The nanobody in this case covers a compact patch on an antibiotic biosynthesis monooxygenase from Actinomycetes, where a helix ends, turns through a short loop and enters a strand. The patch offers exposed backbone groups along with charged, polar and aromatic side chains.

The target sequence, which may be one domain of the protein: MVPLIAIVELHIDVTKADDAKTAIREMLSETRSFDGCERVDVLVDQDDPGHLRLYEVWETKEHNAAYSQWRRGPGRSTSLGPLLTTTPASAKFAVDDSI

The starting nanobody: EVQLQASGGGLVQAGGSLRLSCAASGRTADLLMTAWFRQAPGKEREFVTAIKWIRGATSYTDSVKGRFTISRDNAKNTVYLEMNSLKPEDTAVYYCATVLLGGDGRPKDENSYDYWGQGTQVTVSS

The predicted pose of the binder on its target:
Amino acid sequence: MVPLIAIVELHIDVTKADDAKTAIREMLSETRSFDGCERVDVLVDQDDPGHLRLYEVWETKEHNAAYSQWRRGPGRSTSLGPLLTTTPASAKFAVDDSI
Amino acid sequence: EVQLQASGGGLVQAGGSLRLSCAASGRTADLLMTAWFRQAPGKEREFVTAIKWIRGATSYTDSVKGRFTISRDNAKNTVYLEMNSLKPEDTAVYYCATVLLGGDGRPKDENSYDYWGQGTQVTVSS
Repeated sequence: MVPLIAIVELHIDVTKADDAKTAIREMLSETRSFDGCERVDVLVDQDDPGHLRLYEVWETKEHNAAYSQWRRGPGRSTSLGPLLTTTPASAKFAVDDSI
Repeated sequence: EVQLQASGGGLVQAGGSLRLSCAASGRTADLLMTAWFRQAPGKEREFVTAIKWIRGATSYTDSVKGRFTISRDNAKNTVYLEMNSLKPEDTAVYYCATVLLGGDGRPKDENSYDYWGQGTQVTVSS
């Protein structure tokens, strides 16, 4: 099985940073508990403290797809959006071991 | 800090059953995943099964599927391993291990787990 890497871009309102980090922590406790979620790192842009990036490792793309579908419905977060300055964006990748 | 107490091992005839328990104490509000590993004499420690606490997702190594069942009791912070149709090759010390929220969620990688119990001996005679 080929692991799937998901990169999620988050831009938090730095004037609400404590609330934003709390909301992200709560959201990620759900994410990490999903079948096939193997790792989630929260990365902070060293030139912009309001720019966070989630580095997610999923066992398969199907596991991530099931999680993503849940987030669009019953798992939708209502607490994080007001704390962000932009809409989150995500992109999906596979590892290319030939390089 | 989490402390794990594994229990329930013993001597059983082939085809028999045992139930192991792994009780967690300490910082139990943040449990992500608890697993059983086993180590037979002269062998490397190997993954048996794991369960994630919040959503109940489970993983099993192929050799135990259909014979072993992992479950959890949130009120007691305890994980159980029901072992049925036991074979002599199931003989091992069984260890439970856990990782907290924010940790690595790879069930089969023993480096994912930060806290380990002392183990309980299971011996299956033919």

All structures and effects described here are model predictions, untested by experiment. Residues are numbered sequentially along each chain, without an antibody numbering scheme.

All three binding loops reach the target. In CDR1, L32 rests against target R32. In CDR2, K52 hydrogen-bonds to the backbone of target R32, F34 and C37, while I54, R55 and A57 cover target S33 to D35. In CDR3, L101 meets target S29, D104 forms a salt bridge with target R39, and G105 and R106 engage target E38. Each step makes one mutation in the current lead, the best design so far, and is judged against it.

## Step 1: G105->K

The mutation G105->K is classed as affinity-reducing in the prediction. Binder G105 makes a backbone-to-backbone hydrogen bond with target E38, and with lysine in its place no reliable binding arrangement emerges. Such a bond brings the two main chains close together, which may leave little room for a side chain. The starting design remains the current lead.

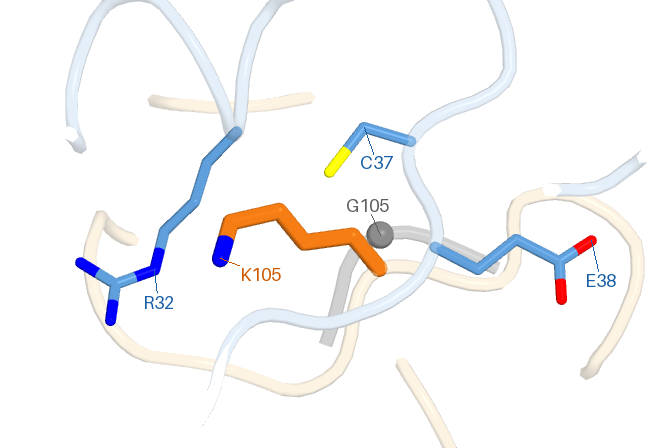
G105->K beside target R32, C37 and E38, with the old side chain gray, the new one orange and the target's residues blue. Throughout, dashed lines are the polar contacts of just the one model drawn; the discussion ignores those that don't recur across predictions.

## Step 2: L32->P

Introducing L32->P is predicted to lower binding to the target. The leucine lies against R32 in the target helix, whereas the proline variant cannot be placed with confidence. Proline has a shorter reach and restricts the backbone, so it may both withdraw that contact and reshape CDR1. Leucine stays.

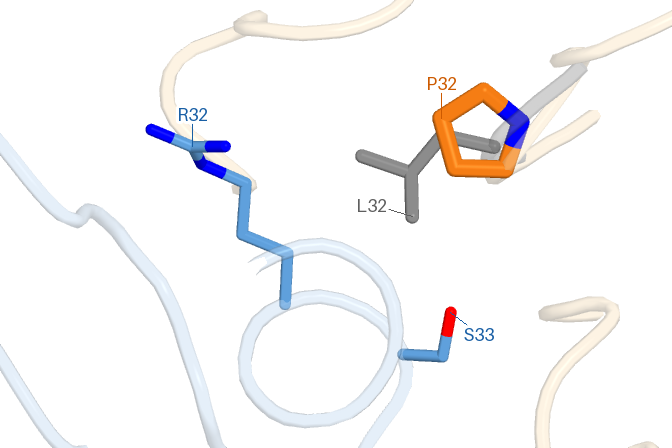
L32->P, overlaid on the earlier design's pose, with target R32 and S33.

## Step 3: A57->R

Consider A57->R, which hurts modelled binding. Binder A57 sits against D35 in the target loop. An arginine could in principle pair with that aspartate, but the variant has no dependable pose to support the idea. A plausible reading is that a site suited to a methyl group cannot house so long a side chain, whatever its charge. Alanine is retained.

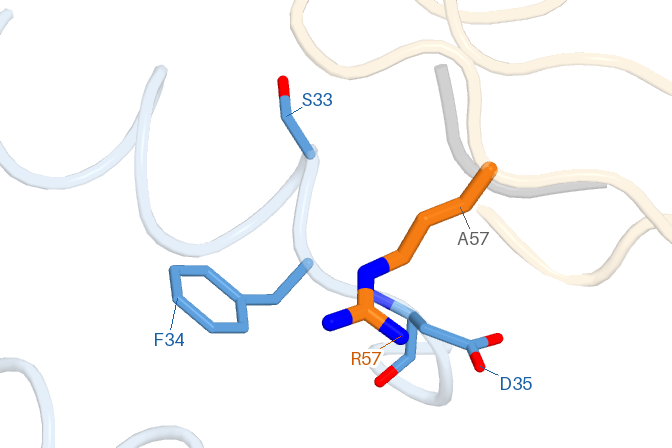
A57->R, superimposed on the earlier design's pose, with target S33, F34 and D35.

## Step 4: R106->P

R106->P is computed to be an affinity-reducing mutation. Binder R106 lies along target E38 and forms a salt bridge with it, while the proline variant's position on the target is uncertain. Proline cannot supply the positive charge, and it may also disturb the backbone of the adjacent binder G105. The current lead is unchanged.

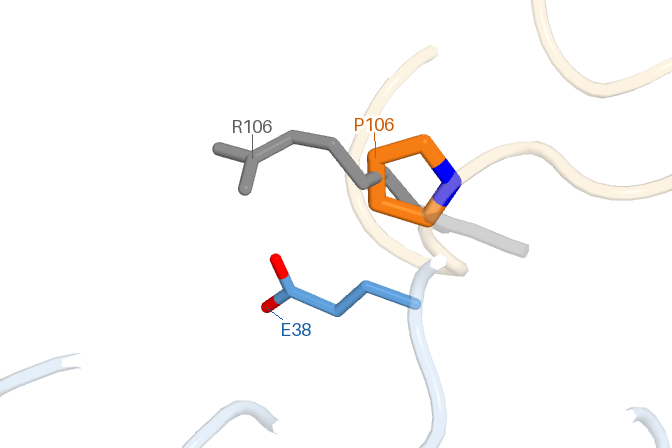
R106->P next to target E38.

## Step 5: L32->F

Introducing L32->F is expected to weaken binding. Leucine's contact with target R32 gives way to a complex too uncertain to interpret. Phenylalanine is still nonpolar, but it is larger and flatter. Together with the proline result, this suggests that the site depends on leucine's size and shape, and leucine is kept.

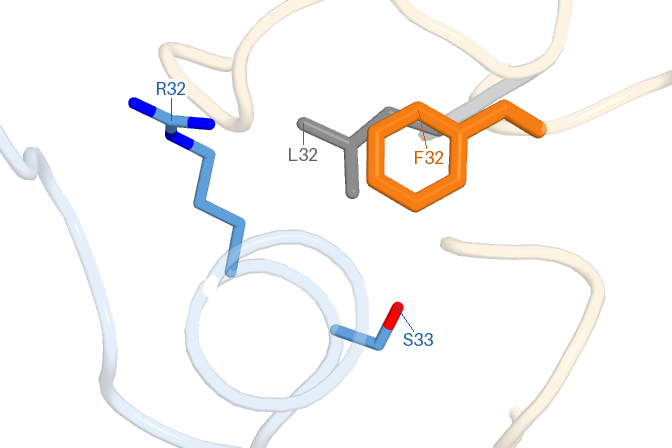
L32->F near target R32 and S33.

## Step 6: R106->L

Take R106->L, which impairs predicted binding. Leucine could imitate the nonpolar stem that arginine lays against target E38, but it has nothing to offer the carboxylate. The variant settles into no convincing pose, so nonpolar contact alone appears insufficient here. The mutation is dropped.

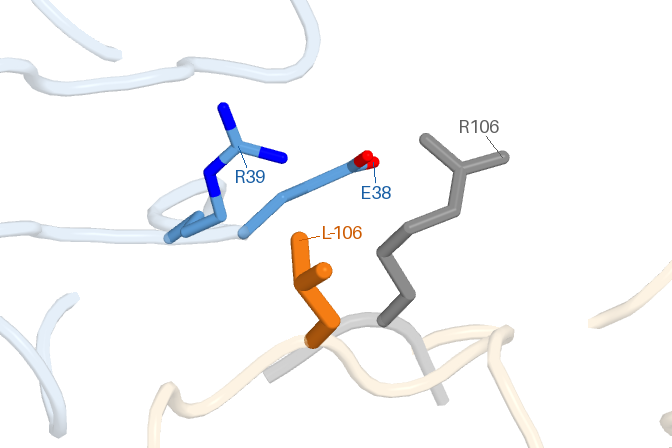
R106->L with target E38 and R39.

## Step 7: R106->S

For R106->S, the predicted classification is affinity-reducing. Arginine's packing and ion pair with target E38 have no identifiable replacement, since the variant's placement is unresolved. Serine can form hydrogen bonds, but it is short and neutral, and probably a poor partner for this glutamate. The starting design is still the current lead.

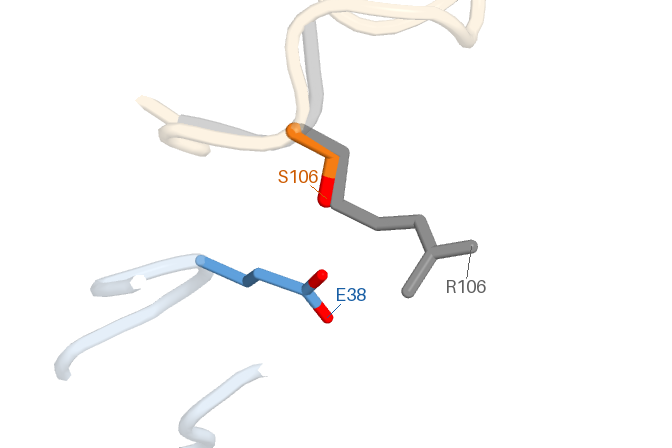
R106->S, overlaid on the earlier design's pose, with target E38.

## Step 8: G102->K

Introducing G102->K is predicted to raise binding to the target. This CDR3 position only grazes target R32, as either glycine or lysine, so its contacts do not explain the gain. Replacing a glycine narrows the conformations open to a loop and might steady CDR3, though that is conjecture. The K102 variant becomes the current lead.

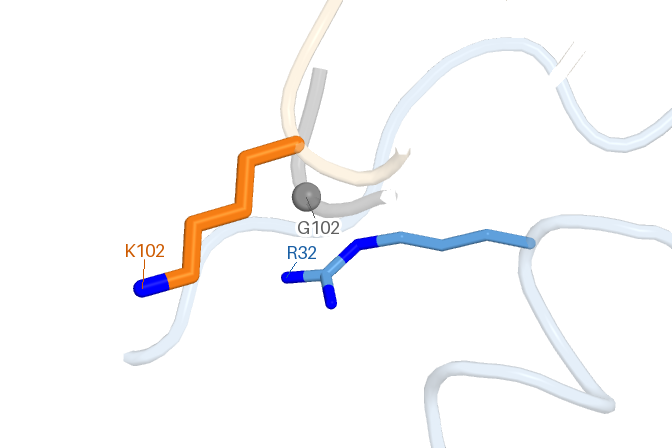
G102->K beside target R32.

## Step 9: R106->M

Now consider R106->M, which severely hurts modelled binding. In the current lead, binder R106 still rests on target E38 and pairs with its charge; with methionine, no trustworthy complex is obtained. Methionine preserves much of arginine's length and flexibility, which points to the missing charged group as the likely cause. Arginine stays.

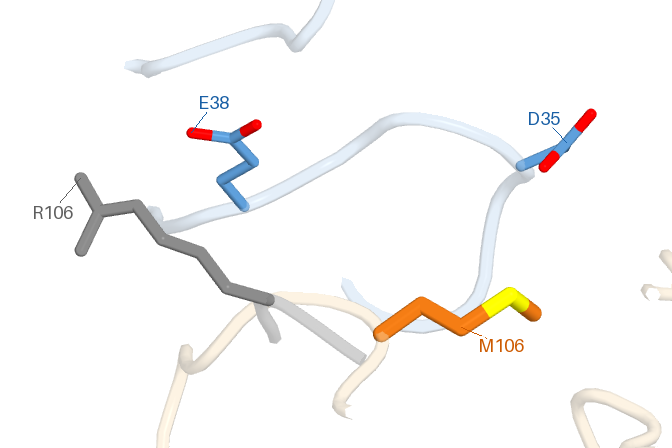
R106->M with target D35 and E38.

## Step 10: R106->K

The mutation R106->K is classed as roughly affinity-neutral in the prediction. Lysine keeps the packing against target E38, although the salt bridge is no longer seen. A positive charge near the glutamate may therefore be enough, even without a closely formed ion pair. With no clear gain, the current lead keeps R106.

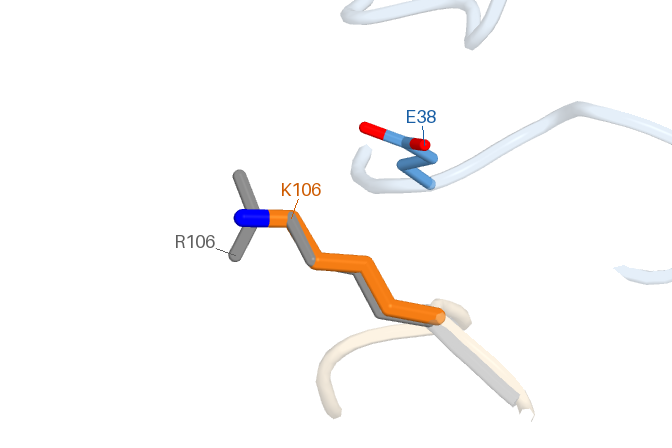
R106->K alongside target E38.

## Step 11: I54->Y

Introducing I54->Y is expected to lower binding. In the current lead, binder I54 touches S29 and S33, about one turn apart on the target helix. Tyrosine keeps the contact with target S33 but exchanges S29 for E30. The compact, branched isoleucine may fit this part of the helix better than a long aromatic side chain, and it is retained.

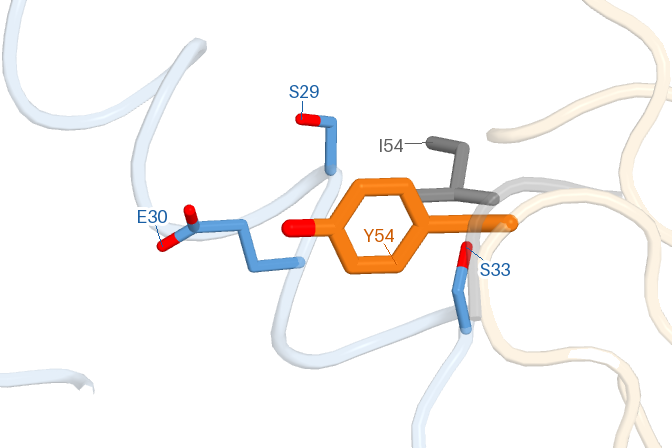
I54->Y with target S29, E30 and S33.

## Step 12: D104->S

Turn to D104->S, which helps predicted binding. The salt bridge that binder D104 makes with target R39 in the starting design is absent from the current lead, where the aspartate only brushes target E38. Serine's contact is just as marginal, so direct contacts offer no explanation. Removing a negative charge near the glutamate may relieve some repulsion. S104 is carried forward with K102.

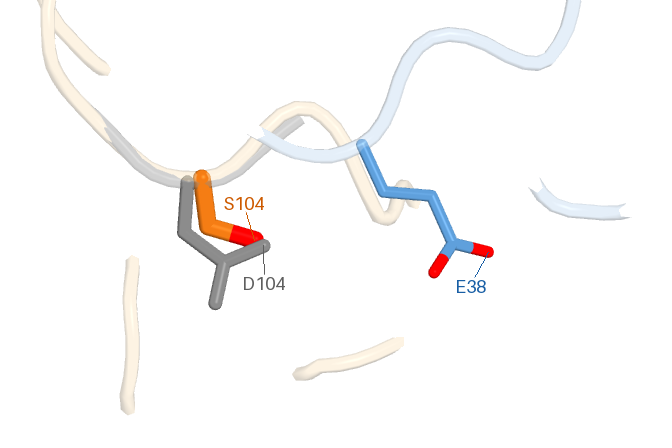
D104->S near target E38.

## Step 13: G105->F

G105->F is computed to be strongly affinity-reducing. Glycine's main-chain hydrogen bond with target E38 is present in the current lead, but the phenylalanine variant cannot be positioned reliably. Since both a flexible, charged residue and an aromatic one fare poorly here, the position probably relies on glycine's small size or its backbone freedom. Glycine stays.

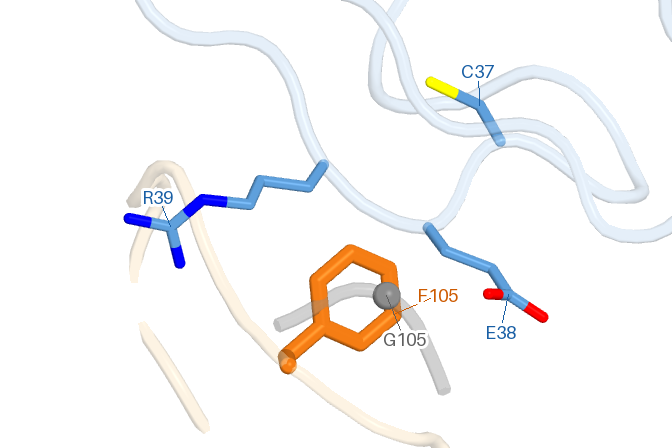
G105->F, superimposed on the earlier design's pose, with target C37, E38 and R39.

## Step 14: I54->P

Introducing I54->P is predicted to lower binding sharply. Isoleucine spans target S29 and S33, whereas proline leaves the binding geometry in doubt. Like tyrosine, proline may match the helix surface poorly, and its ring could also distort the CDR2 backbone that presents binder K52 and R55. The current lead stands.

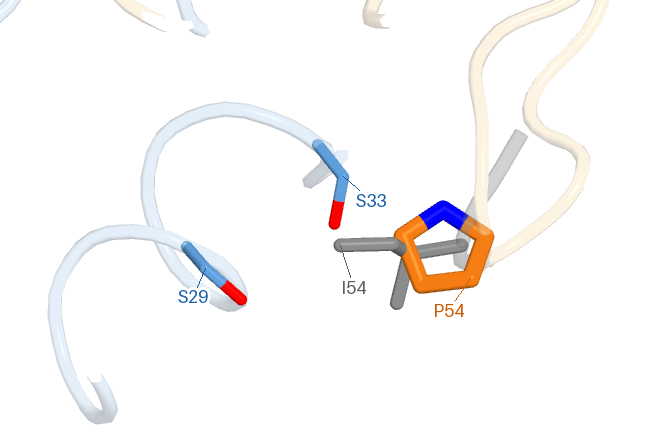
I54->P beside target S29 and S33.

## Step 15: R106->Q

Consider R106->Q, which weakens modelled binding. In the current lead, binder R106 lies against target E38 without a salt bridge. Glutamine keeps that packing and adds a hydrogen bond to E38, so the contacts alone do not account for the loss. Charge is the likeliest explanation, because every neutral replacement tried here does worse and only lysine holds level. Arginine is kept.

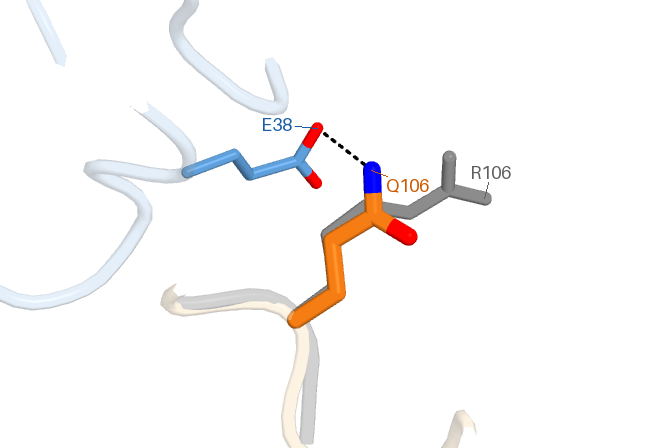
R106->Q next to target E38.

## Step 16: R55->F

For R55->F, the predicted classification is affinity-enhancing. Binder R55 lies against target S33, F34 and W70. Phenylalanine preserves these contacts and also reaches target E30, while binder L32 gains a contact with target S33. A rigid, nonpolar ring probably suits the aromatic surface of F34 and W70 better than a flexible side chain whose charge is costly to shield from water. F55 joins the current lead.

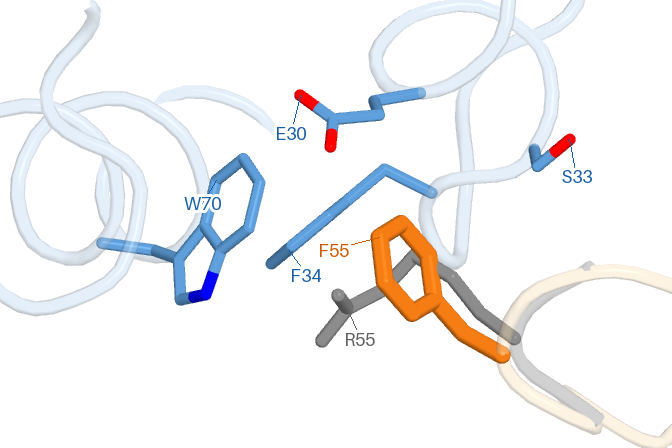
R55->F with target E30, S33, F34 and W70.

## The resulting design

The best design overall combines R55->F, G102->K and D104->S. It is predicted to bind far better than the starting nanobody, although confidence in its modelled interface is only moderate.

Its sequence: EVQLQASGGGLVQAGGSLRLSCAASGRTADLLMTAWFRQAPGKEREFVTAIKWIFGATSYTDSVKGRFTISRDNAKNTVYLEMNSLKPEDTAVYYCATVLLKGSGRPKDENSYDYWGQGTQVTVSS

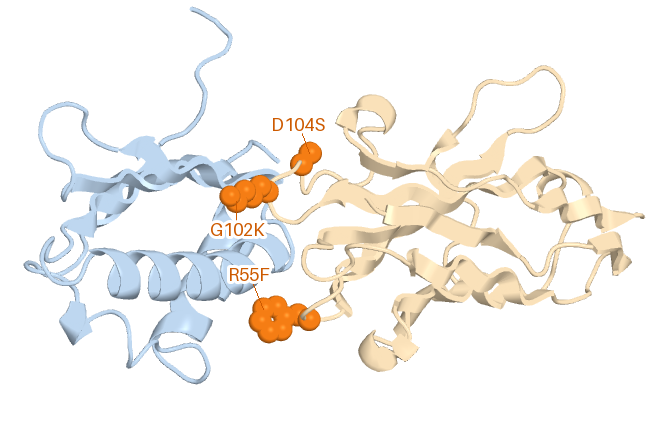
The whole final complex, with the target pale blue, the binder pale orange and the side chains changed by R55->F, G102->K and D104->S as orange spheres.

## What this target wants from a binder

Over the target's helix and the nearby W70, the predictions favor nonpolar side chains of well-matched shape. Binder position 32 does best with leucine against target R32 and S33, position 54 with isoleucine across target S29 and S33, and position 55 with phenylalanine against target F34 and W70. A small residue at binder position 57 suits target D35. Binder K52 bonds to the target backbone and binder L101 rests on the helix in both the starting and final designs, but neither is varied, so their preferences are unknown.

Around target E38, the predictions favor glycine at binder position 105 for the backbone hydrogen bond, and a long, positively charged side chain, arginine or lysine, at 106. At the edge of the interface they prefer lysine at 102 and serine at 104. Both mutations make CDR3 more positive, though neither adds a substantial contact.

Positive charge is not favored everywhere, as lysine at binder position 105 and arginine at 57 show. The changes to avoid, according to the predictions, are bulky side chains at those two positions, neutral residues at 106, and proline or an aromatic ring in place of the branched side chains at 32 and 54.